Biochemist: The target is an IS110 family transposase from Bacilli, possibly just one domain: MEDVLRSCCAGLDIHQKVIVACVIRSIDGKKRPEKFFASFDITTRGLFELSDWLVSYDVTHISMESTGVYWKYVWRILQNHFELQLANPRQIKNIP

The starting design is a 76-residue minibinder: NDPIIDAAFQIKSKFLKLMRAKDYSLEKLEEVRTELIDYIKASEASLGIDPDAYQAAANSGKRLLARVDKLIKKLQ

Structure prediction before any mutation:
Amino acid sequence: MEDVLRSCCAGLDIHQKVIVACVIRSIDGKKRPEKFFASFDITTRGLFELSDWLVSYDVTHISMESTGVYWKYVWRILQNHFELQLANPRQIKNIP
Amino acid sequence: NDPIIDAAFQIKSKFLKLMRAKDYSLEKLEEVRTELIDYIKASEASLGIDPDAYQAAANSGKRLLARVDKLIKKLQ
């Protein structure tokens, strides 16, 4: 049993109508992290699926990158149960 | 802005916080379970408004309810 520190972070790349998600799972003592990819539509159904997927990996921290305004909706939905940050500083001027 | 959708994510947040703290009791899990059952009923009652959205909400709640029920069984 290896109960050494394991961290799961996610990166979200938010396009106009789709979120490309990557979960990065690091196990202390391992050189290369595991990566898992999925895509979700920016719809109510897609956001429930994204949230369920992130929860299934025990994700705690999310880095978001966006080229539009849809990140604000995603942020509002996710901020209550994940630690969020914007990966692209040019996007932070409109954070509520 | 939808109260049913917001409630879903708030219940998920409550459950996730319990799991991260590894400090969950039968009483706390029963509280979350009750909230999930009410939420699922509200979502299924709202299908007429937007079937795709509220069916997804109900399905997500049922998945989480299944996880809560497994934990309750382990503590009993």

Where do they meet?

Structural biologist: Binder helices 1 and 3 cover a mostly helical patch of the target, with hydrophobic Phe48, Val55 and Ile77 alongside Arg45, Asp52 and His81. All structures and binding outcomes here are computed, not measured.

Biochemist: The first step changes lysine 12 to threonine in binder helix 1. The lysine hydrogen-bonds to target Ser51 and forms a salt bridge with target Asp52. Is that bad news for binding?

Structural biologist: No, predicted binding is about the same, so the start remains the current lead. Threonine rests against target His81, and binder Arg67 pairs with target Asp58, perhaps offsetting the lost bonds.

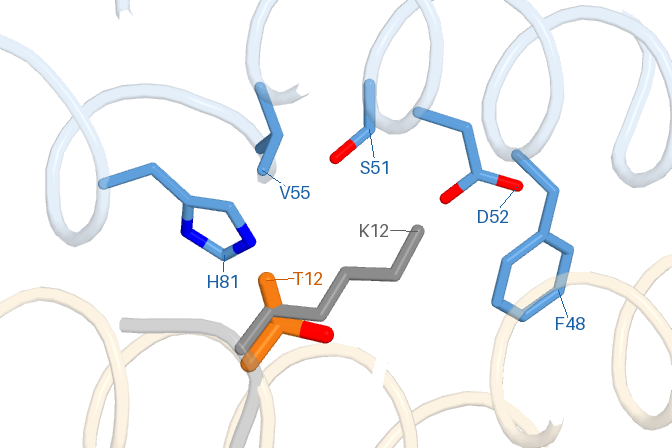
Lysine 12 to threonine, with the old side chain gray, the new one orange, and target Phe48, Ser51, Asp52, Val55 and His81 blue. Throughout, dashed lines are the polar contacts of just the one model drawn; the discussion ignores those that don't recur across predictions.

Biochemist: In helix 3, binder Ser60 touches target Phe48 and hydrogen-bonds to target Asp52. Assume we change serine 60 to threonine. Is binding predicted to drop?

Structural biologist: Yes, sharply. No reliable pose emerges; the added methyl may not fit beside that ring.

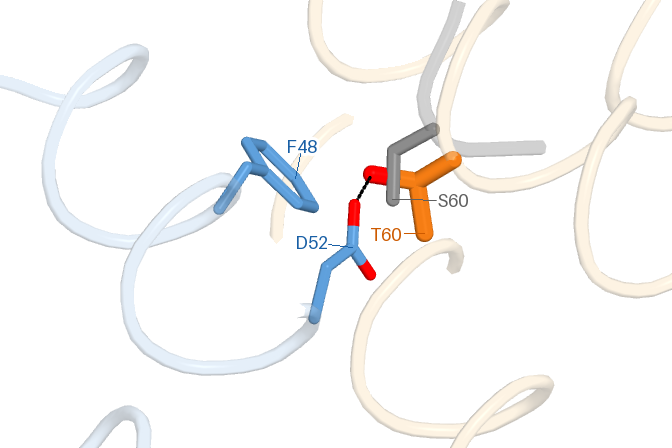
Serine 60 to threonine, with target Phe48 and Asp52.

Biochemist: Binder Phe9, in helix 1, packs against target Leu47, Phe48, Ile77 and His81. Does phenylalanine 9 to arginine gain or lose affinity?

Structural biologist: It gains predicted affinity and becomes the current lead. Arginine hydrogen-bonds to the target backbone at Arg76 and Gln79, and meets target His81 through packing and a bond from its own backbone. Binder Phe15 also reaches target Val55. Several contacts shift together, so the cause is uncertain.

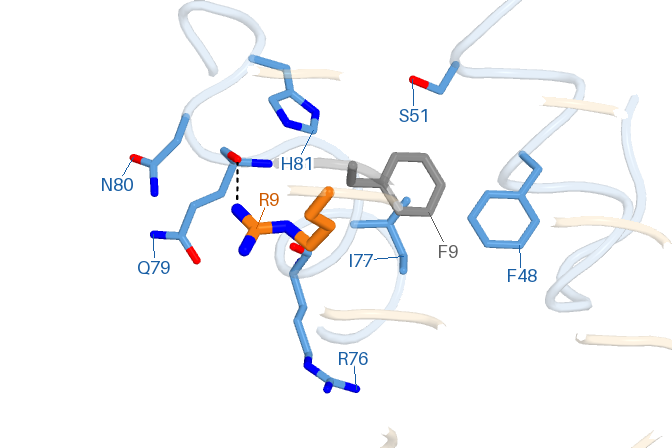
Phenylalanine 9 to arginine, with target Phe48, Arg76, Gln79 and His81.

Biochemist: With those bonds in place, does arginine 9 to tryptophan improve recognition of the target?

Structural biologist: No, modelled recognition is essentially unaffected, and arginine stays. Tryptophan keeps the bond to target His81 and packs against Leu47, Phe48, Ser51 and Ile77, apparently a fair trade for the side-chain hydrogen bonds.

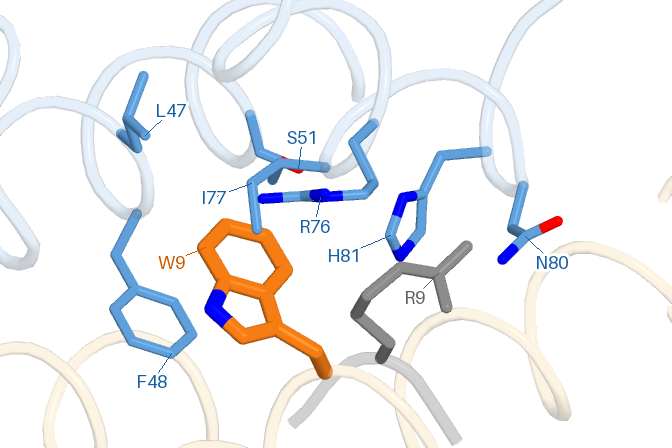
Arginine 9 to tryptophan, with target Leu47, Phe48, Ile77 and His81.

Biochemist: Asn1, in the binder's opening loop, only grazes target Arg76. Is asparagine 1 to tyrosine bad news?

Structural biologist: Yes, predicted binding suffers badly. Tyrosine finds no lasting partner, while binder Ile5 and Phe15 lose target Ile77 and Val55, respectively. Helix 1 may shift, but the contacts hardly explain so large a loss.

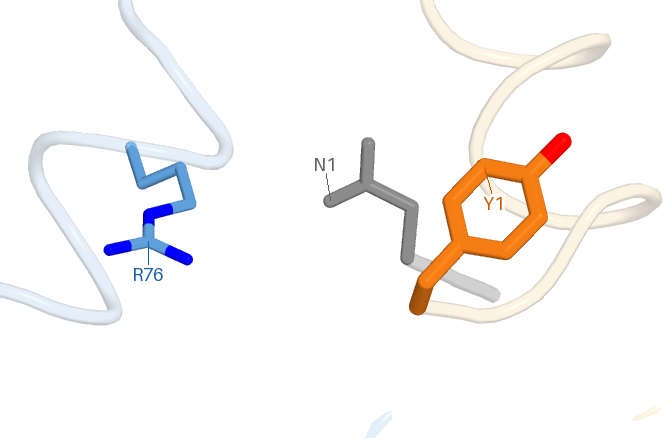
Asparagine 1 to tyrosine, with target Arg76.

Biochemist: In the current lead, Phe15 of helix 1 leans on target Val55. Suppose we change phenylalanine 15 to leucine. Is binding expected to fall?

Structural biologist: Yes, steeply, and the binder cannot be placed with confidence. Leucine may lack the reach to replace the ring.

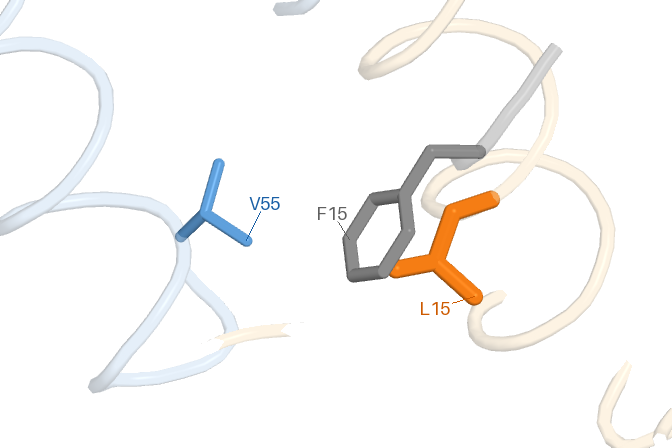
Phenylalanine 15 to leucine, with target Val55.

Biochemist: Next door, binder Leu16 sits against target Val55 and His81. Explain whether leucine 16 to valine gains or loses affinity.

Structural biologist: It loses predicted affinity. Valine touches both partners, but binder Arg9 and Ser13 lose their hold on target His81. The shorter, beta-branched side chain may seat the helix differently.

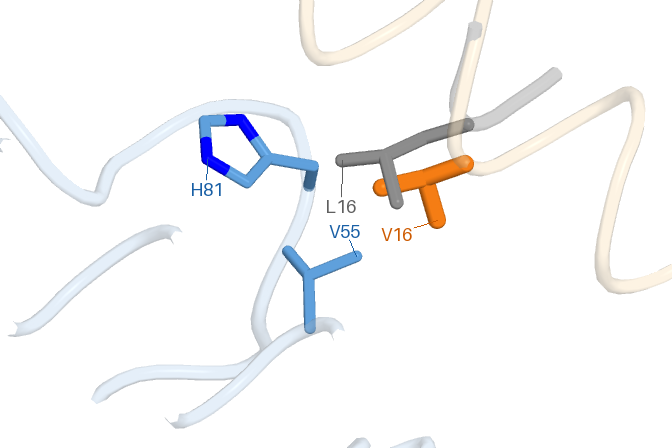
Leucine 16 to valine, with target Val55 and His81.

Biochemist: Against those same partners, does leucine 16 to isoleucine improve recognition?

Structural biologist: No, computed recognition worsens. Both contacts persist, though binder Arg63 stops packing against target Asp52. Since isoleucine matches leucine in size, branching probably matters.

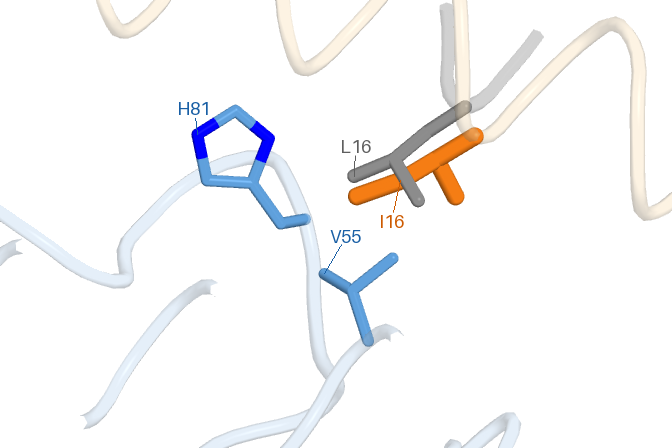
Leucine 16 to isoleucine, with target Val55 and His81.

Biochemist: Binder Lys12 now touches target His81 as well as Ser51 and Asp52. Frankly, does lysine 12 to glutamate hurt?

Structural biologist: Yes, predicted binding suffers greatly, with no dependable pose. A negative charge beside target Asp52 probably turns attraction into repulsion.

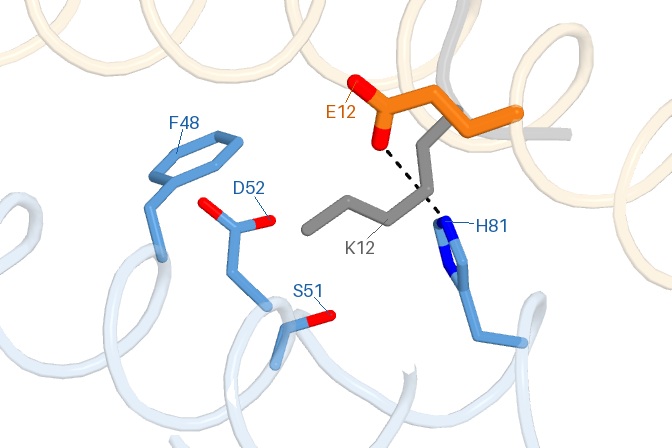
Lysine 12 to glutamate, with target Ser51, Asp52 and His81.

Biochemist: Tyr39, in binder helix 2, has no stable contact with the target. Assume tyrosine 39 to asparagine is introduced. Does binding drop?

Structural biologist: No, it is predicted to rise, and this replacement joins Arg9 in the current lead. Asparagine makes no steady contact either. Binder Arg9 now packs against target Phe48 and Ile77 and loses its bond to Arg76. The effect is presumably indirect; the contacts leave it unexplained.

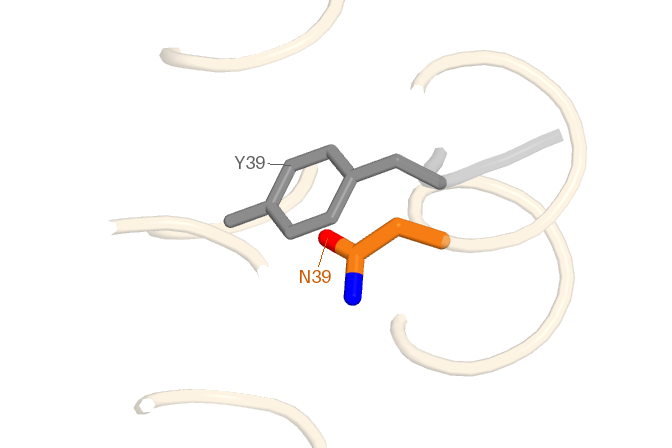
Tyrosine 39 to asparagine, with no target residue near enough to draw.

Biochemist: Back to binder Leu16, against target Val55 and His81. Does leucine 16 to glutamine gain or lose affinity?

Structural biologist: It loses a great deal in the prediction, leaving no trustworthy pose. A polar amide probably suits that hydrophobic contact poorly.

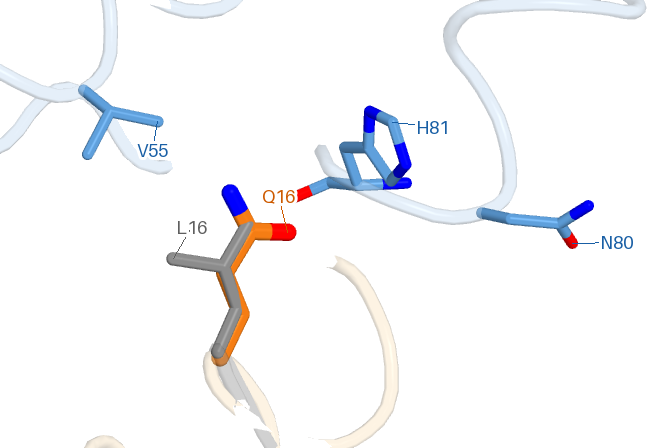
Leucine 16 to glutamine, overlaid on the earlier pose, with target Val55, Asn80 and His81.

Biochemist: Binder Lys12 still meets target Ser51, Asp52 and His81. Does lysine 12 to tyrosine confer better recognition?

Structural biologist: No, predicted recognition is far worse, and the binder's placement is uncertain. The rigid ring may be too bulky here.

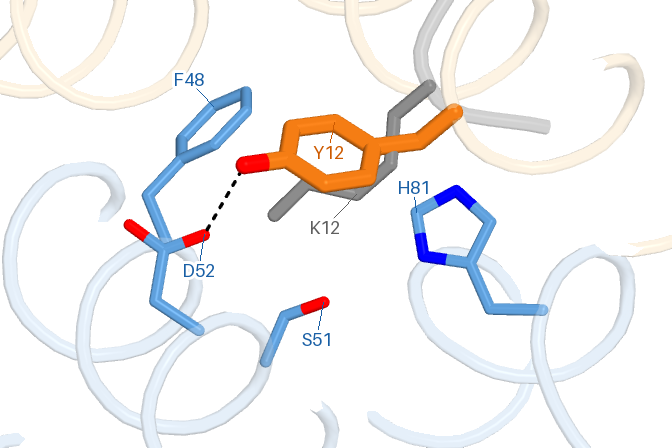
Lysine 12 to tyrosine, with target Ser51, Asp52 and His81.

Biochemist: Early in helix 1, binder Ile5 lies against target Thr44 and Phe48. Is isoleucine 5 to asparagine bad news?

Structural biologist: Yes, modelled binding suffers severely, and no convincing complex emerges. The replacement likely removes hydrophobic cover from target Phe48.

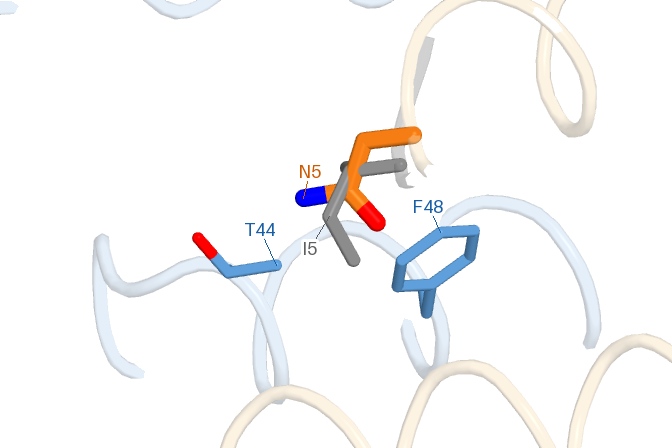
Isoleucine 5 to asparagine, overlaid on the earlier pose, with target Thr44 and Phe48.

Biochemist: The binder's own Asp52, in helix 3, packs against target Arg45 and forms a salt bridge with it. Given aspartate 52 to asparagine, is binding predicted to drop?

Structural biologist: Yes, by a lot. Asparagine only brushes that arginine, and binder Arg20 loses its packing against target Thr60. With shape nearly unchanged, the missing charge is the likely cause.

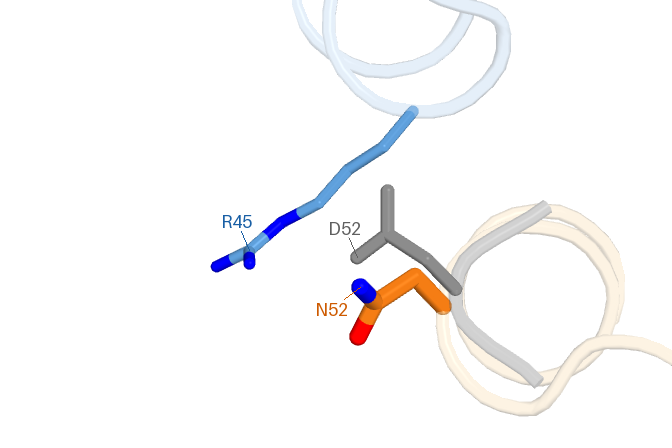
Binder aspartate 52 to asparagine, with target Arg45.

Biochemist: Binder Arg9 currently contacts target Phe48, Ile77 and His81. Explain whether arginine 9 to isoleucine gains or loses affinity.

Structural biologist: Neither; predicted affinity is roughly conserved, so arginine stays. Isoleucine keeps those contacts and adds target Asn80, to which binder Gln10 now hydrogen-bonds. Positive charge seems dispensable here.

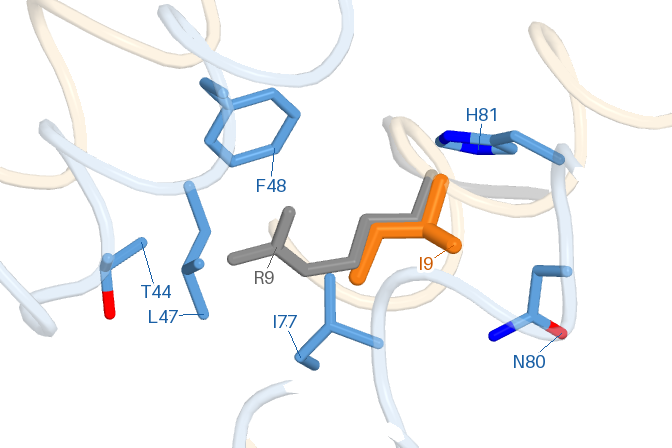
Arginine 9 to isoleucine, with target Phe48, Ile77, Asn80 and His81.

Biochemist: Ala56, in binder helix 3, nestles against target Arg45 and Phe48. Does alanine 56 to phenylalanine improve recognition?

Structural biologist: No, computed recognition worsens dramatically, without a reliable pose. The helix probably lies too close to the target to admit a ring.

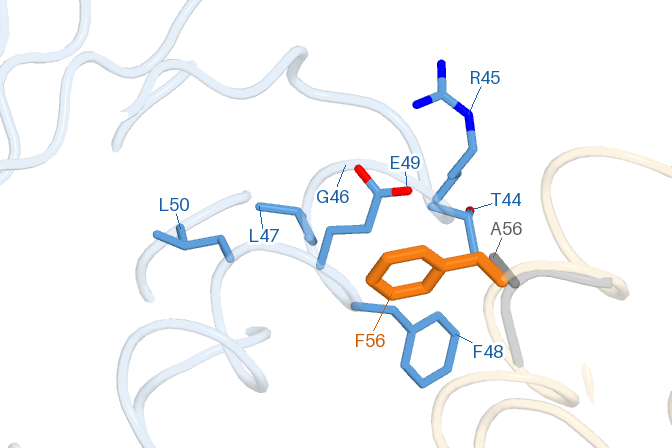
Alanine 56 to phenylalanine, overlaid on the earlier pose, with target Thr44, Arg45, Phe48 and Glu49.

Biochemist: Take binder Lys12 again, bonded to target Ser51 and Asp52 and touching His81. Is lysine 12 to leucine bad news?

Structural biologist: No, good news: predicted binding rises, making this the current lead. Leucine gives up the polar bonds and packs against target Val55 and His81, while binder Arg9 loses its backbone bond to that histidine. Leucine plausibly fills the space better than threonine, without tyrosine's bulk or glutamate's charge.

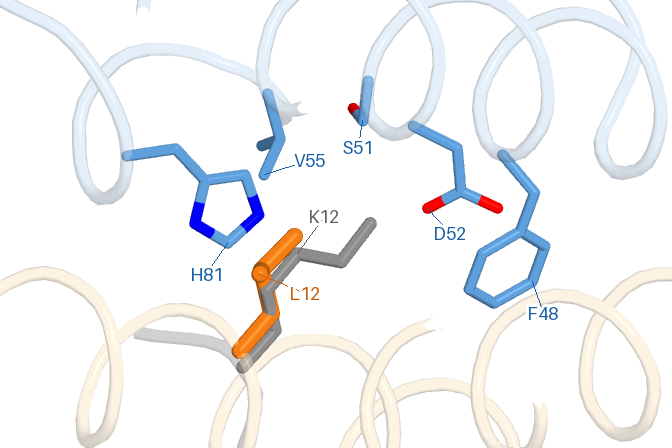
Lysine 12 to leucine, with target Ser51, Asp52, Val55 and His81.

Biochemist: Which design comes out best overall?

Structural biologist: The one combining phenylalanine 9 to arginine, tyrosine 39 to asparagine and lysine 12 to leucine. Its interface is confidently modelled, and its predicted binding is far better than the start's: NDPIIDAARQILSKFLKLMRAKDYSLEKLEEVRTELIDNIKASEASLGIDPDAYQAAANSGKRLLARVDKLIKKLQ

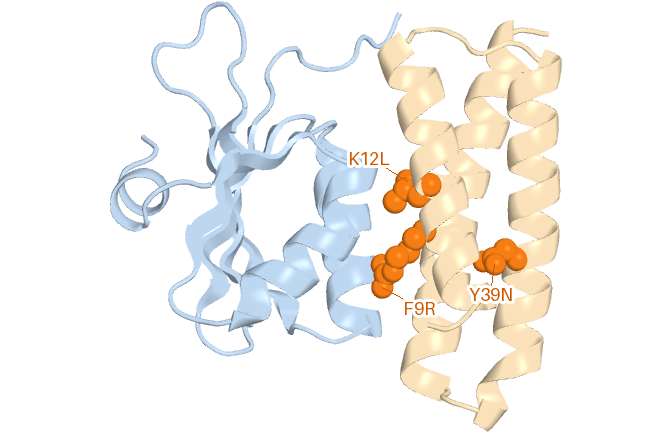
The final complex, with the target pale blue, the binder pale orange and side chains that differ from the start as orange spheres.

Biochemist: So what does this target want from a binder?

Structural biologist: The predictions favor hydrophobic packing from helix 1: Ile5 against target Thr44 and Phe48, and leucines 12 and 16 against target Val55 and His81. Binder position 15 prefers phenylalanine to leucine. Position 9, beside target Phe48 and Ile77, is more tolerant: arginine beats phenylalanine, and tryptophan and isoleucine each roughly match arginine.

On helix 3, they favor small Ala56 and Ser60 against target Phe48, and a negative charge at binder position 52 facing target Arg45. Binder Arg63 and Arg67 pair with target Asp52 and Asp58, though no step tests them. Away from the interface, binder position 39 does better as asparagine than as tyrosine.

In the binder, the predictions argue against extra bulk at 56 or 60, polar amides at 5 or 16, beta-branching at 16, glutamate or tyrosine at 12, tyrosine at 1, and removing the charge at 52.